The target was a bacterial protein of the TIGR04076 family, or possibly one domain of it. Its binding site comprised a helical stretch with exposed nonpolar side chains, the neighbouring loops, and acidic residues at the margins.

Target sequence: MATDPGIGYRIIAVVTGVKGECSAGHKTGDRFDISCYDCGGLCGFFYHDMFPNLMTFQFGGDLPWWDGNTITVQCPDMDNQVTIRLEREMRT

Starting design, a 93-residue minibinder: GYEYDDDAKNALLIVVEPDPDNPYRYILAFYKKDEDGNWVRGPGAAIRSAYSQEAVALMVRELMTYAIEKAGYDVDVVVKEEDGRILIFFFFN

The binder met this site with a helix, several strands and adjoining loops. All structures and outcomes below were computed rather than measured, and remain unverified predictions. Each round mutated the best binder so far, called the template.

## Round 1

Ala45 was mutated to Thr and Ala67 to Ile. Ala45, in a loop, had grazed target Ile7, Tyr37 and Phe59, while helical Ala67 rested on target Pro52. The binder with both mutations was predicted to outbind the template, and replaced it.

Ile67 reached target Asn53 as well as Pro52, while Thr45 remained peripheral. Binder Tyr73 gained contact with target Pro64, and binder Met64 left Pro52. Fuller packing by isoleucine probably helped, although the mutations were not tested separately.

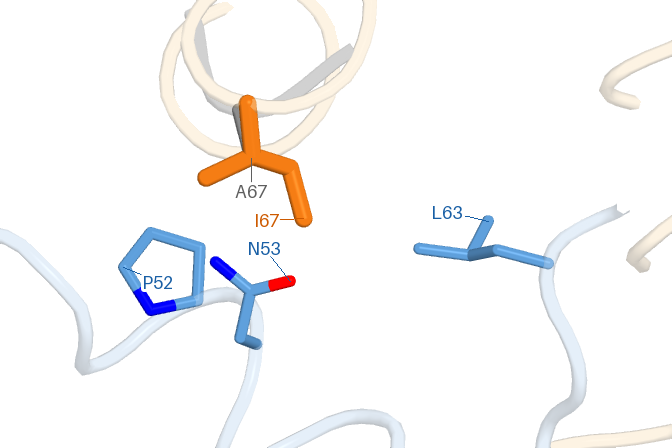
Ala67 to Ile beside target Pro52, Asn53 and Leu63, with the old side chain gray, the new one orange and target residues blue. Throughout, dashed lines are the polar contacts of just the one model drawn; the text counts only contacts that most of the models share.

## Round 2

On the second strand, Phe30 was mutated to Ile and Lys32 to Met. Phe30 had covered target Met55, Thr56 and Phe59, and Lys32 had formed a salt bridge with target Asp62. Versus the template, predicted binding was far worse.

Ile30 no longer reached Met55, and Met32 touched target Gly61 and Asp62 without a charge pair. Both losses plausibly contributed.

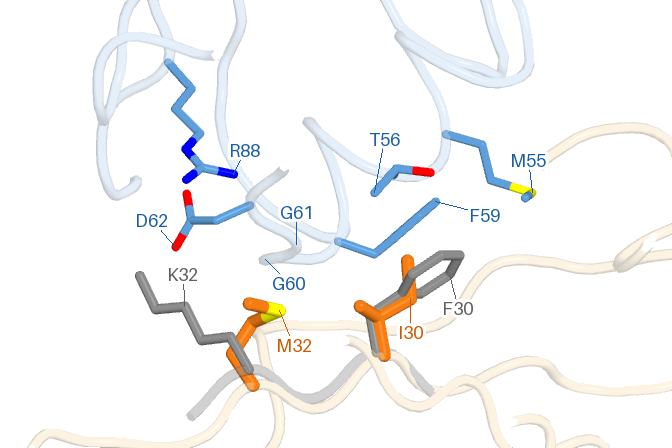
Phe30 to Ile and Lys32 to Met near target Met55, Thr56, Phe59 and Asp62.

## Round 3

Pro43 was mutated to Val and Tyr66 to Phe. The loop proline had lain against target Gly8 and Tyr9, and the helical tyrosine had hydrogen-bonded to target Asp49. The computed effect on binding was strongly unfavorable.

Val43 kept both neighbours, but Phe66, lacking a hydroxyl, only brushed Asp49. The missing hydrogen bond, a more flexible loop, or both may have been responsible.

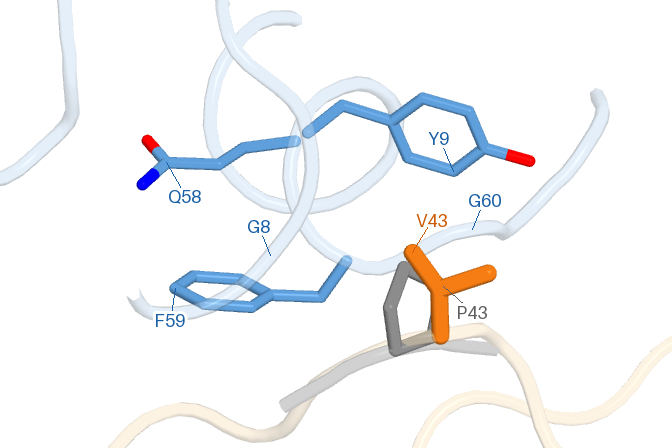
Pro43 to Val beside target Gly8 and Tyr9.

## Round 4

Pro43, next to target Gly8 and Tyr9, was mutated to Trp, and binder Leu63, on target Pro52, to Ile. In modelled binding, the advantage went to the template.

Ile63 stayed on Pro52. Trp43 added target Ile7, Phe59, Gly60 and Met90, with a backbone hydrogen bond to Phe59. However, binder Ala46 and Lys32 lost their packing, suggesting that the bulky ring made its contacts at the expense of the strands.

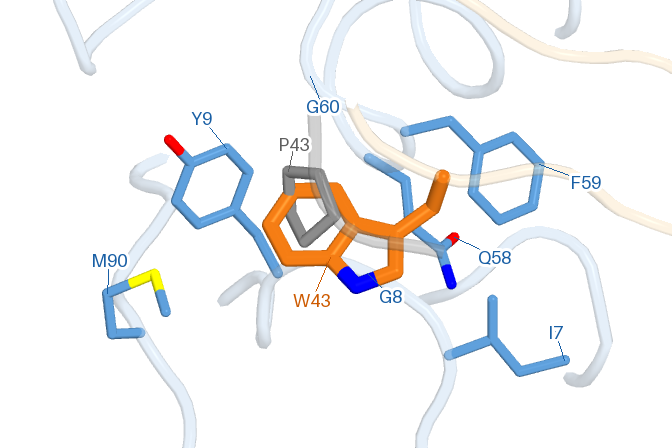
Pro43 to Trp among target Ile7, Gly8, Tyr9, Phe59 and Met90.

## Round 5

Arg48 was mutated to Leu and Ile67 back to Ala. Arg48, on the fourth strand, had skimmed target Phe51 and Met55, while Ile67 lay against target Pro52 and Asn53. Introducing the pair was predicted to lower binding.

Leu48 found no lasting partner, Ala67 lost Asn53, and binder Ala46 lost Met55. This was consistent with a benefit from isoleucine at 67, without isolating it.

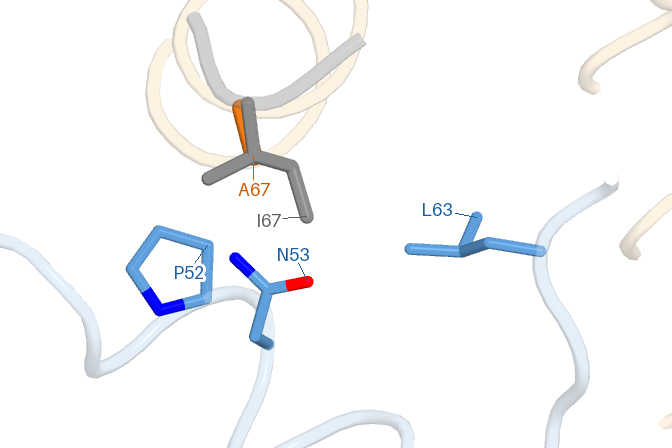
Ile67 to Ala beside target Pro52, Asn53 and Leu63.

## Round 6

Arg48, at the fringe of target Phe51 and Met55, was mutated to Val, and Ile67, on target Pro52 and Asn53, to Ser. This binder was predicted to underperform the template by a wide margin.

Val48 made no stable contact, Ser67 touched only Pro52, and binder Tyr66 lost its hydrogen bond to target Asp49. A small polar residue probably seated the helix poorly against the nonpolar proline ring.

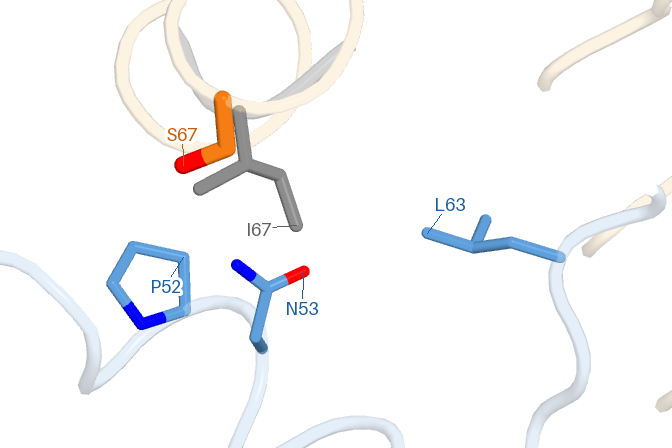
Ile67 to Ser beside target Pro52, Asn53 and Leu63.

## Round 7

Two strand residues were mutated, Leu12 to Thr and Ala46 to Lys. Leu12 had contacted target Thr56, and Ala46 target Met55 and Phe59. Compared with the template, the variant was expected to bind far worse.

It could not be placed reliably on the target, so its contacts were unknown. Pressing a charge against two hydrophobic residues was a plausible cause, as was shortening Leu12.

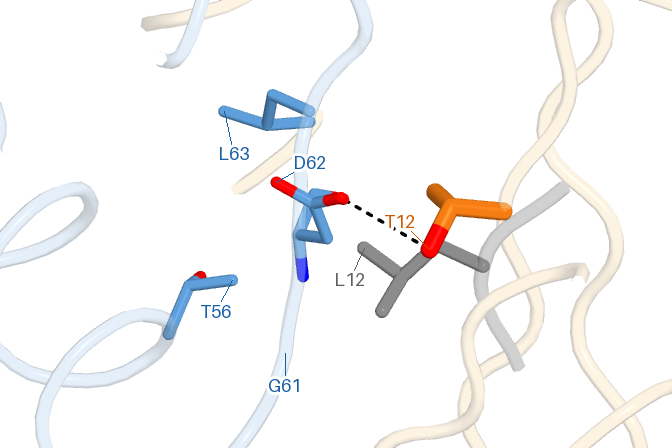
Leu12 to Thr with target Thr56, Gly61, Asp62 and Leu63.

## Round 8

Ala46, facing target Met55 and Phe59, was mutated to Met, and Ile67, facing target Pro52 and Asn53, to Phe. The predicted effect on binding was unfavorable.

Both positions kept their partners, and Phe67 also reached target Leu63 and Trp65. Yet binder Tyr66 lost target Asp49, and binder Met64 shifted from target Thr56 to Met55. The extra bulk may have displaced the helix.

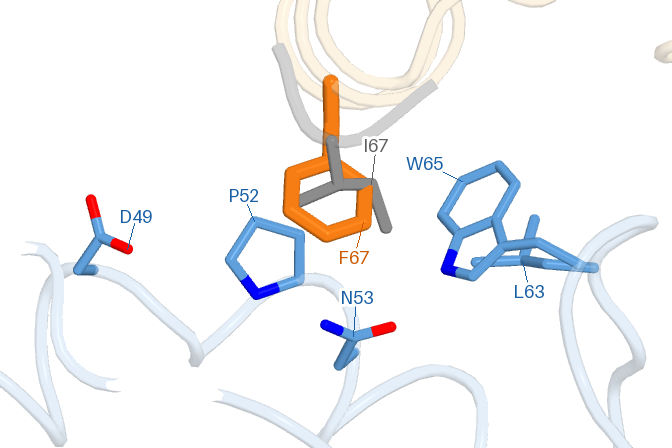
Ile67 to Phe among target Pro52, Asn53, Leu63 and Trp65.

## Round 9

In the binder helix, Leu63 was mutated to Asp and Tyr66 to Arg. The leucine had rested on target Pro52, and the tyrosine had hydrogen-bonded to target Asp49. The predicted binding advantage went to the variant, which became the template.

Arg66 formed a salt bridge with Asp49 and a hydrogen bond to its backbone, while Asp63 stayed against Pro52. The added charge pair was the likeliest explanation, though a contribution from Asp63 could not be excluded.

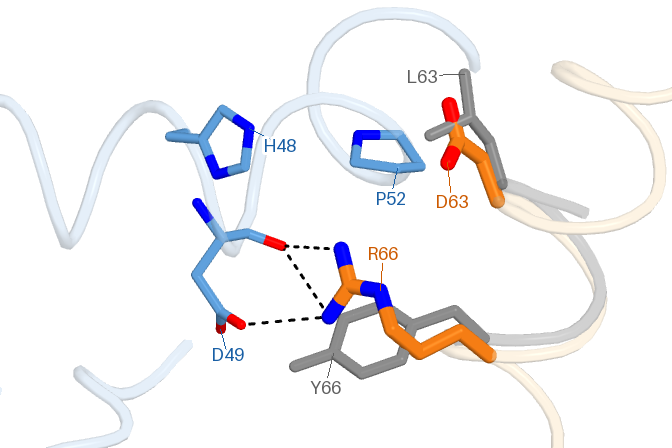
Tyr66 to Arg and Leu63 to Asp near target His48, Asp49 and Pro52.

## Round 10

Ala46, against target Met55 and Phe59, was mutated to Leu, and helical Lys70, salt-bridged to target Asp49, to Arg. Introducing both left predicted binding about the same, and the template was kept.

Arg70 preserved the bridge. Leu46 added target Cys36 and Tyr37, but binder Leu28 lost Met55, so gains and losses in packing may have cancelled.

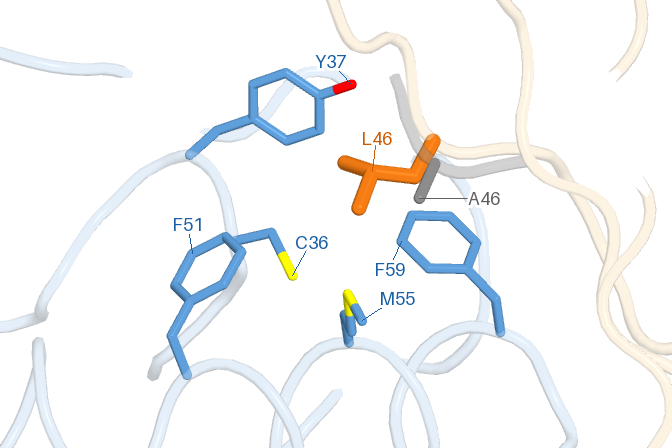
Ala46 to Leu among target Cys36, Tyr37, Met55 and Phe59.

## Round 11

Arg41 was mutated to Lys and Lys70 to Arg. Arg41, on the third strand, had no persistent target contact, whereas Lys70 paired with target Asp49. The resulting binder roughly matched the template in predicted binding and was not adopted.

Lys41 likewise found no partner, and Arg70 kept the salt bridge. Either positive side chain apparently served at 70.

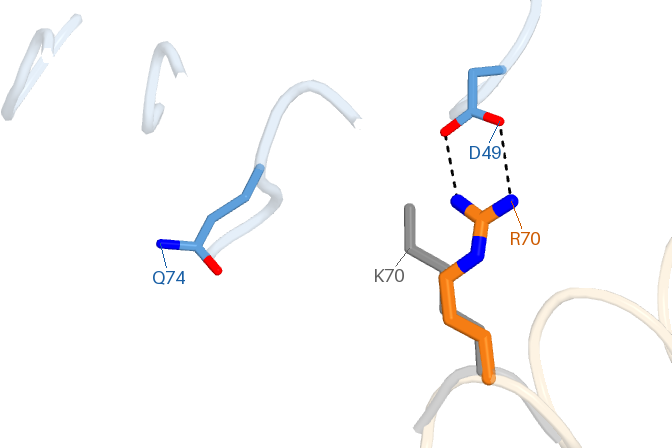
Lys70 to Arg near target Asp49 and Gln74.

## Round 12

Arg48 was mutated to Glu and Phe92 to Ile. Arg48 had lightly touched target Phe51 and Met55, and Phe92, on the sixth strand, lay against target Leu63 and Pro64. The variant was predicted to bind about as well as the template, which was retained.

Glu48 grazed Met55, and Ile92 kept only Pro64. Binder Met64 picked up target Leu63, perhaps compensating for the smaller side chain.

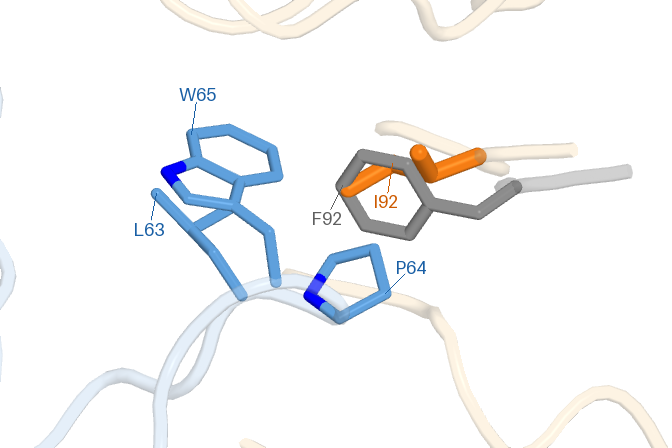
Phe92 to Ile beside target Leu63, Pro64 and Trp65.

## Round 13

Phe30, spanning target Met55, Thr56 and Phe59, was mutated to Leu, and Lys32, paired with target Asp62, to Ile. The modelled effect on binding was highly unfavorable.

No dependable bound arrangement emerged. As in round 2, aliphatic residues seemed unable to replace the aromatic ring and the charge together, though their separate importance remained unresolved.

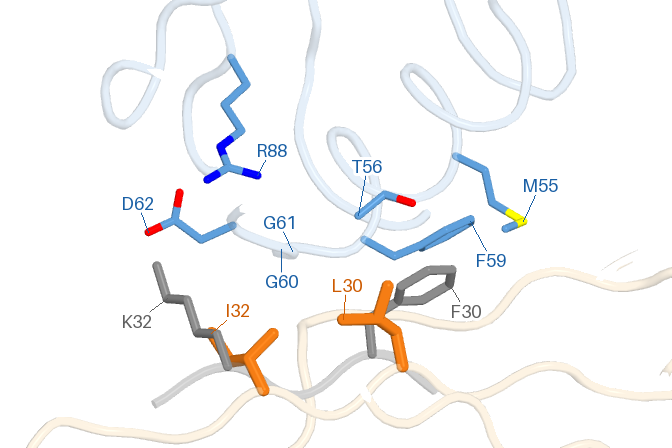
Phe30 to Leu and Lys32 to Ile with target Met55, Thr56, Phe59 and Asp62.

## Round 14

Phe30 was mutated to Lys and Lys70 to Phe. The former had sat on target Met55, Thr56 and Phe59, and the latter had bridged to target Asp49. The template held a large advantage in predicted binding.

The variant's position on the target was uncertain. It presumably suffered from placing a charge on a largely nonpolar patch while removing one beside an acid.

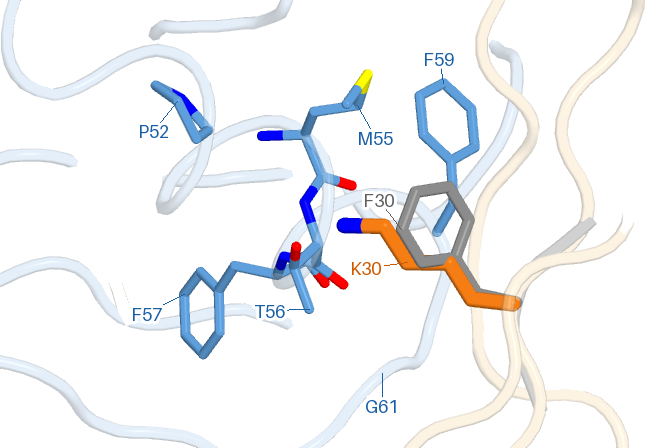
Phe30 to Lys, overlaid on the template's pose, near target Met55, Thr56 and Phe59.

## Round 15

Leu12, touching target Thr56, was mutated to Met, and Phe92, touching target Leu63 and Pro64, to Glu. Introducing them was predicted to lower binding sharply.

Met12 added target Gly61, Glu92 held only Pro64, and binder Lys32 lost its salt bridge to target Asp62. Glutamate probably suited this hydrophobic and acidic loop poorly, although methionine may also have disturbed it.

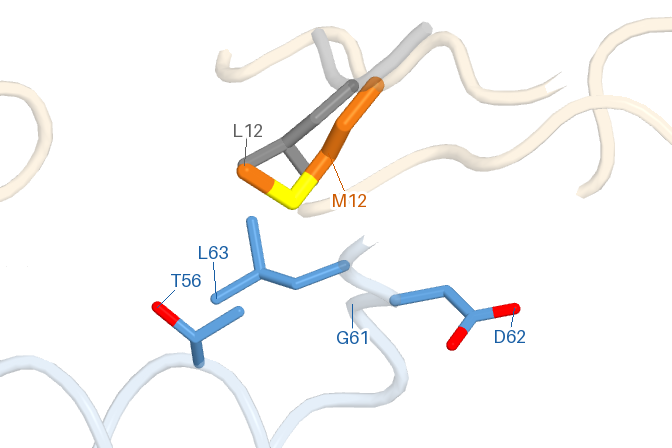
Leu12 to Met near target Thr56, Gly61 and Asp62.

## Round 16

Leu12, on target Thr56, was mutated to Arg, and Arg66, bonded to target Asp49, to Glu. The binder with these mutations was predicted to fall far short of the template.

Arg12 traded Thr56 for target Pro64 and a salt bridge with target Asp62, while Glu66 had no lasting contact. Repulsion from Asp49 and the lost leucine packing likely outweighed the new bridge.

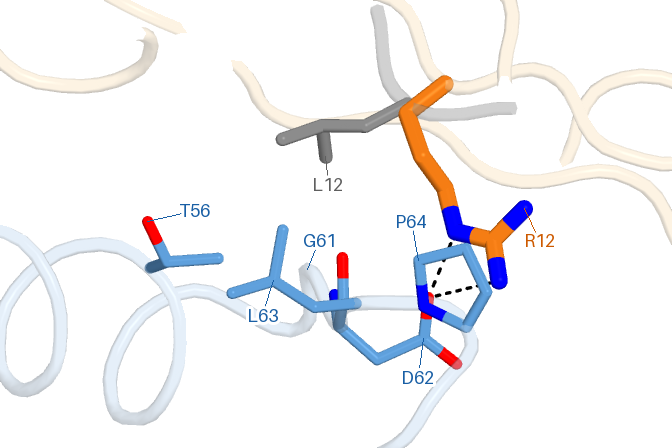
Leu12 to Arg near target Thr56, Asp62 and Pro64.

## Round 17

Gly44 was mutated to Trp and Met64 to Lys. The loop glycine had brushed target Ile7, Gly8 and Phe59, and the helical methionine lay against target Thr56. Versus the template, computed binding was far worse.

No reliable complex was obtained to explain this. Tryptophan may have crowded or distorted the loop, and lysine may have brought an unpaired charge into the interface.

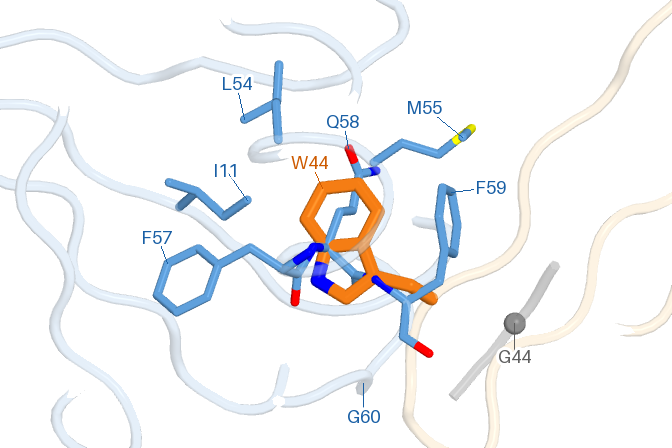
Gly44 to Trp, overlaid on the template's pose, near target Met55, Gln58 and Phe59.

## The final design and what the predictions favor

The best design came from round 9 and carried Ala45 to Thr, Leu63 to Asp, Tyr66 to Arg and Ala67 to Ile. It was predicted to bind far better than the start, with a confidently modelled interface.

Final sequence: GYEYDDDAKNALLIVVEPDPDNPYRYILAFYKKDEDGNWVRGPGTAIRSAYSQEAVALMVREDMTRIIEKAGYDVDVVVKEEDGRILIFFFFN

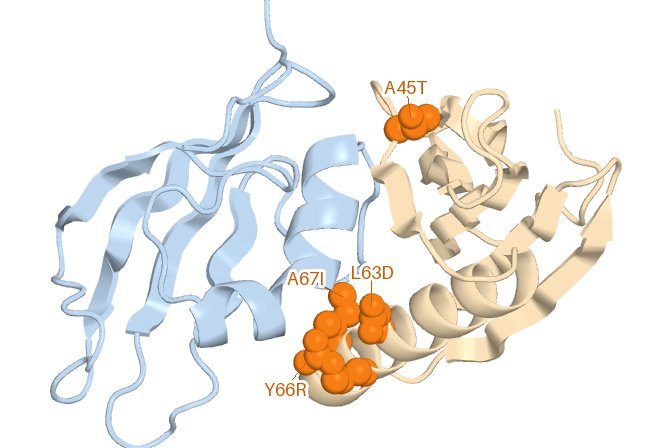
The final complex, with the target pale blue, the binder pale orange and side chains that differ from the start as orange spheres.

The predictions favor a closely fitted hydrophobic centre. Binder Phe30 covers target Met55, Thr56 and Phe59, supported by Leu12, Leu28, Met64 and a nonpolar residue such as Ala or Leu at 46. Binder position 67 appears best served by mid-sized isoleucine against target Pro52 and Asn53. Binder Ile68, Ala71, Tyr73 and a hydrophobic residue at 92 cover the target loop from Leu63 to Trp65.

Around this centre, they favor positive binder charges facing the target's acids: Arg66 and Lys or Arg at 70 for Asp49, and Lys32 for Asp62. They disfavor removing those charges, adding charge to the nonpolar contacts at binder positions 12, 30, 46, 64 or 92, replacing binder Pro43 or Gly44, and adding bulk that gains contacts by dislodging others. Because mutations came in pairs, each single-position preference remains an inference.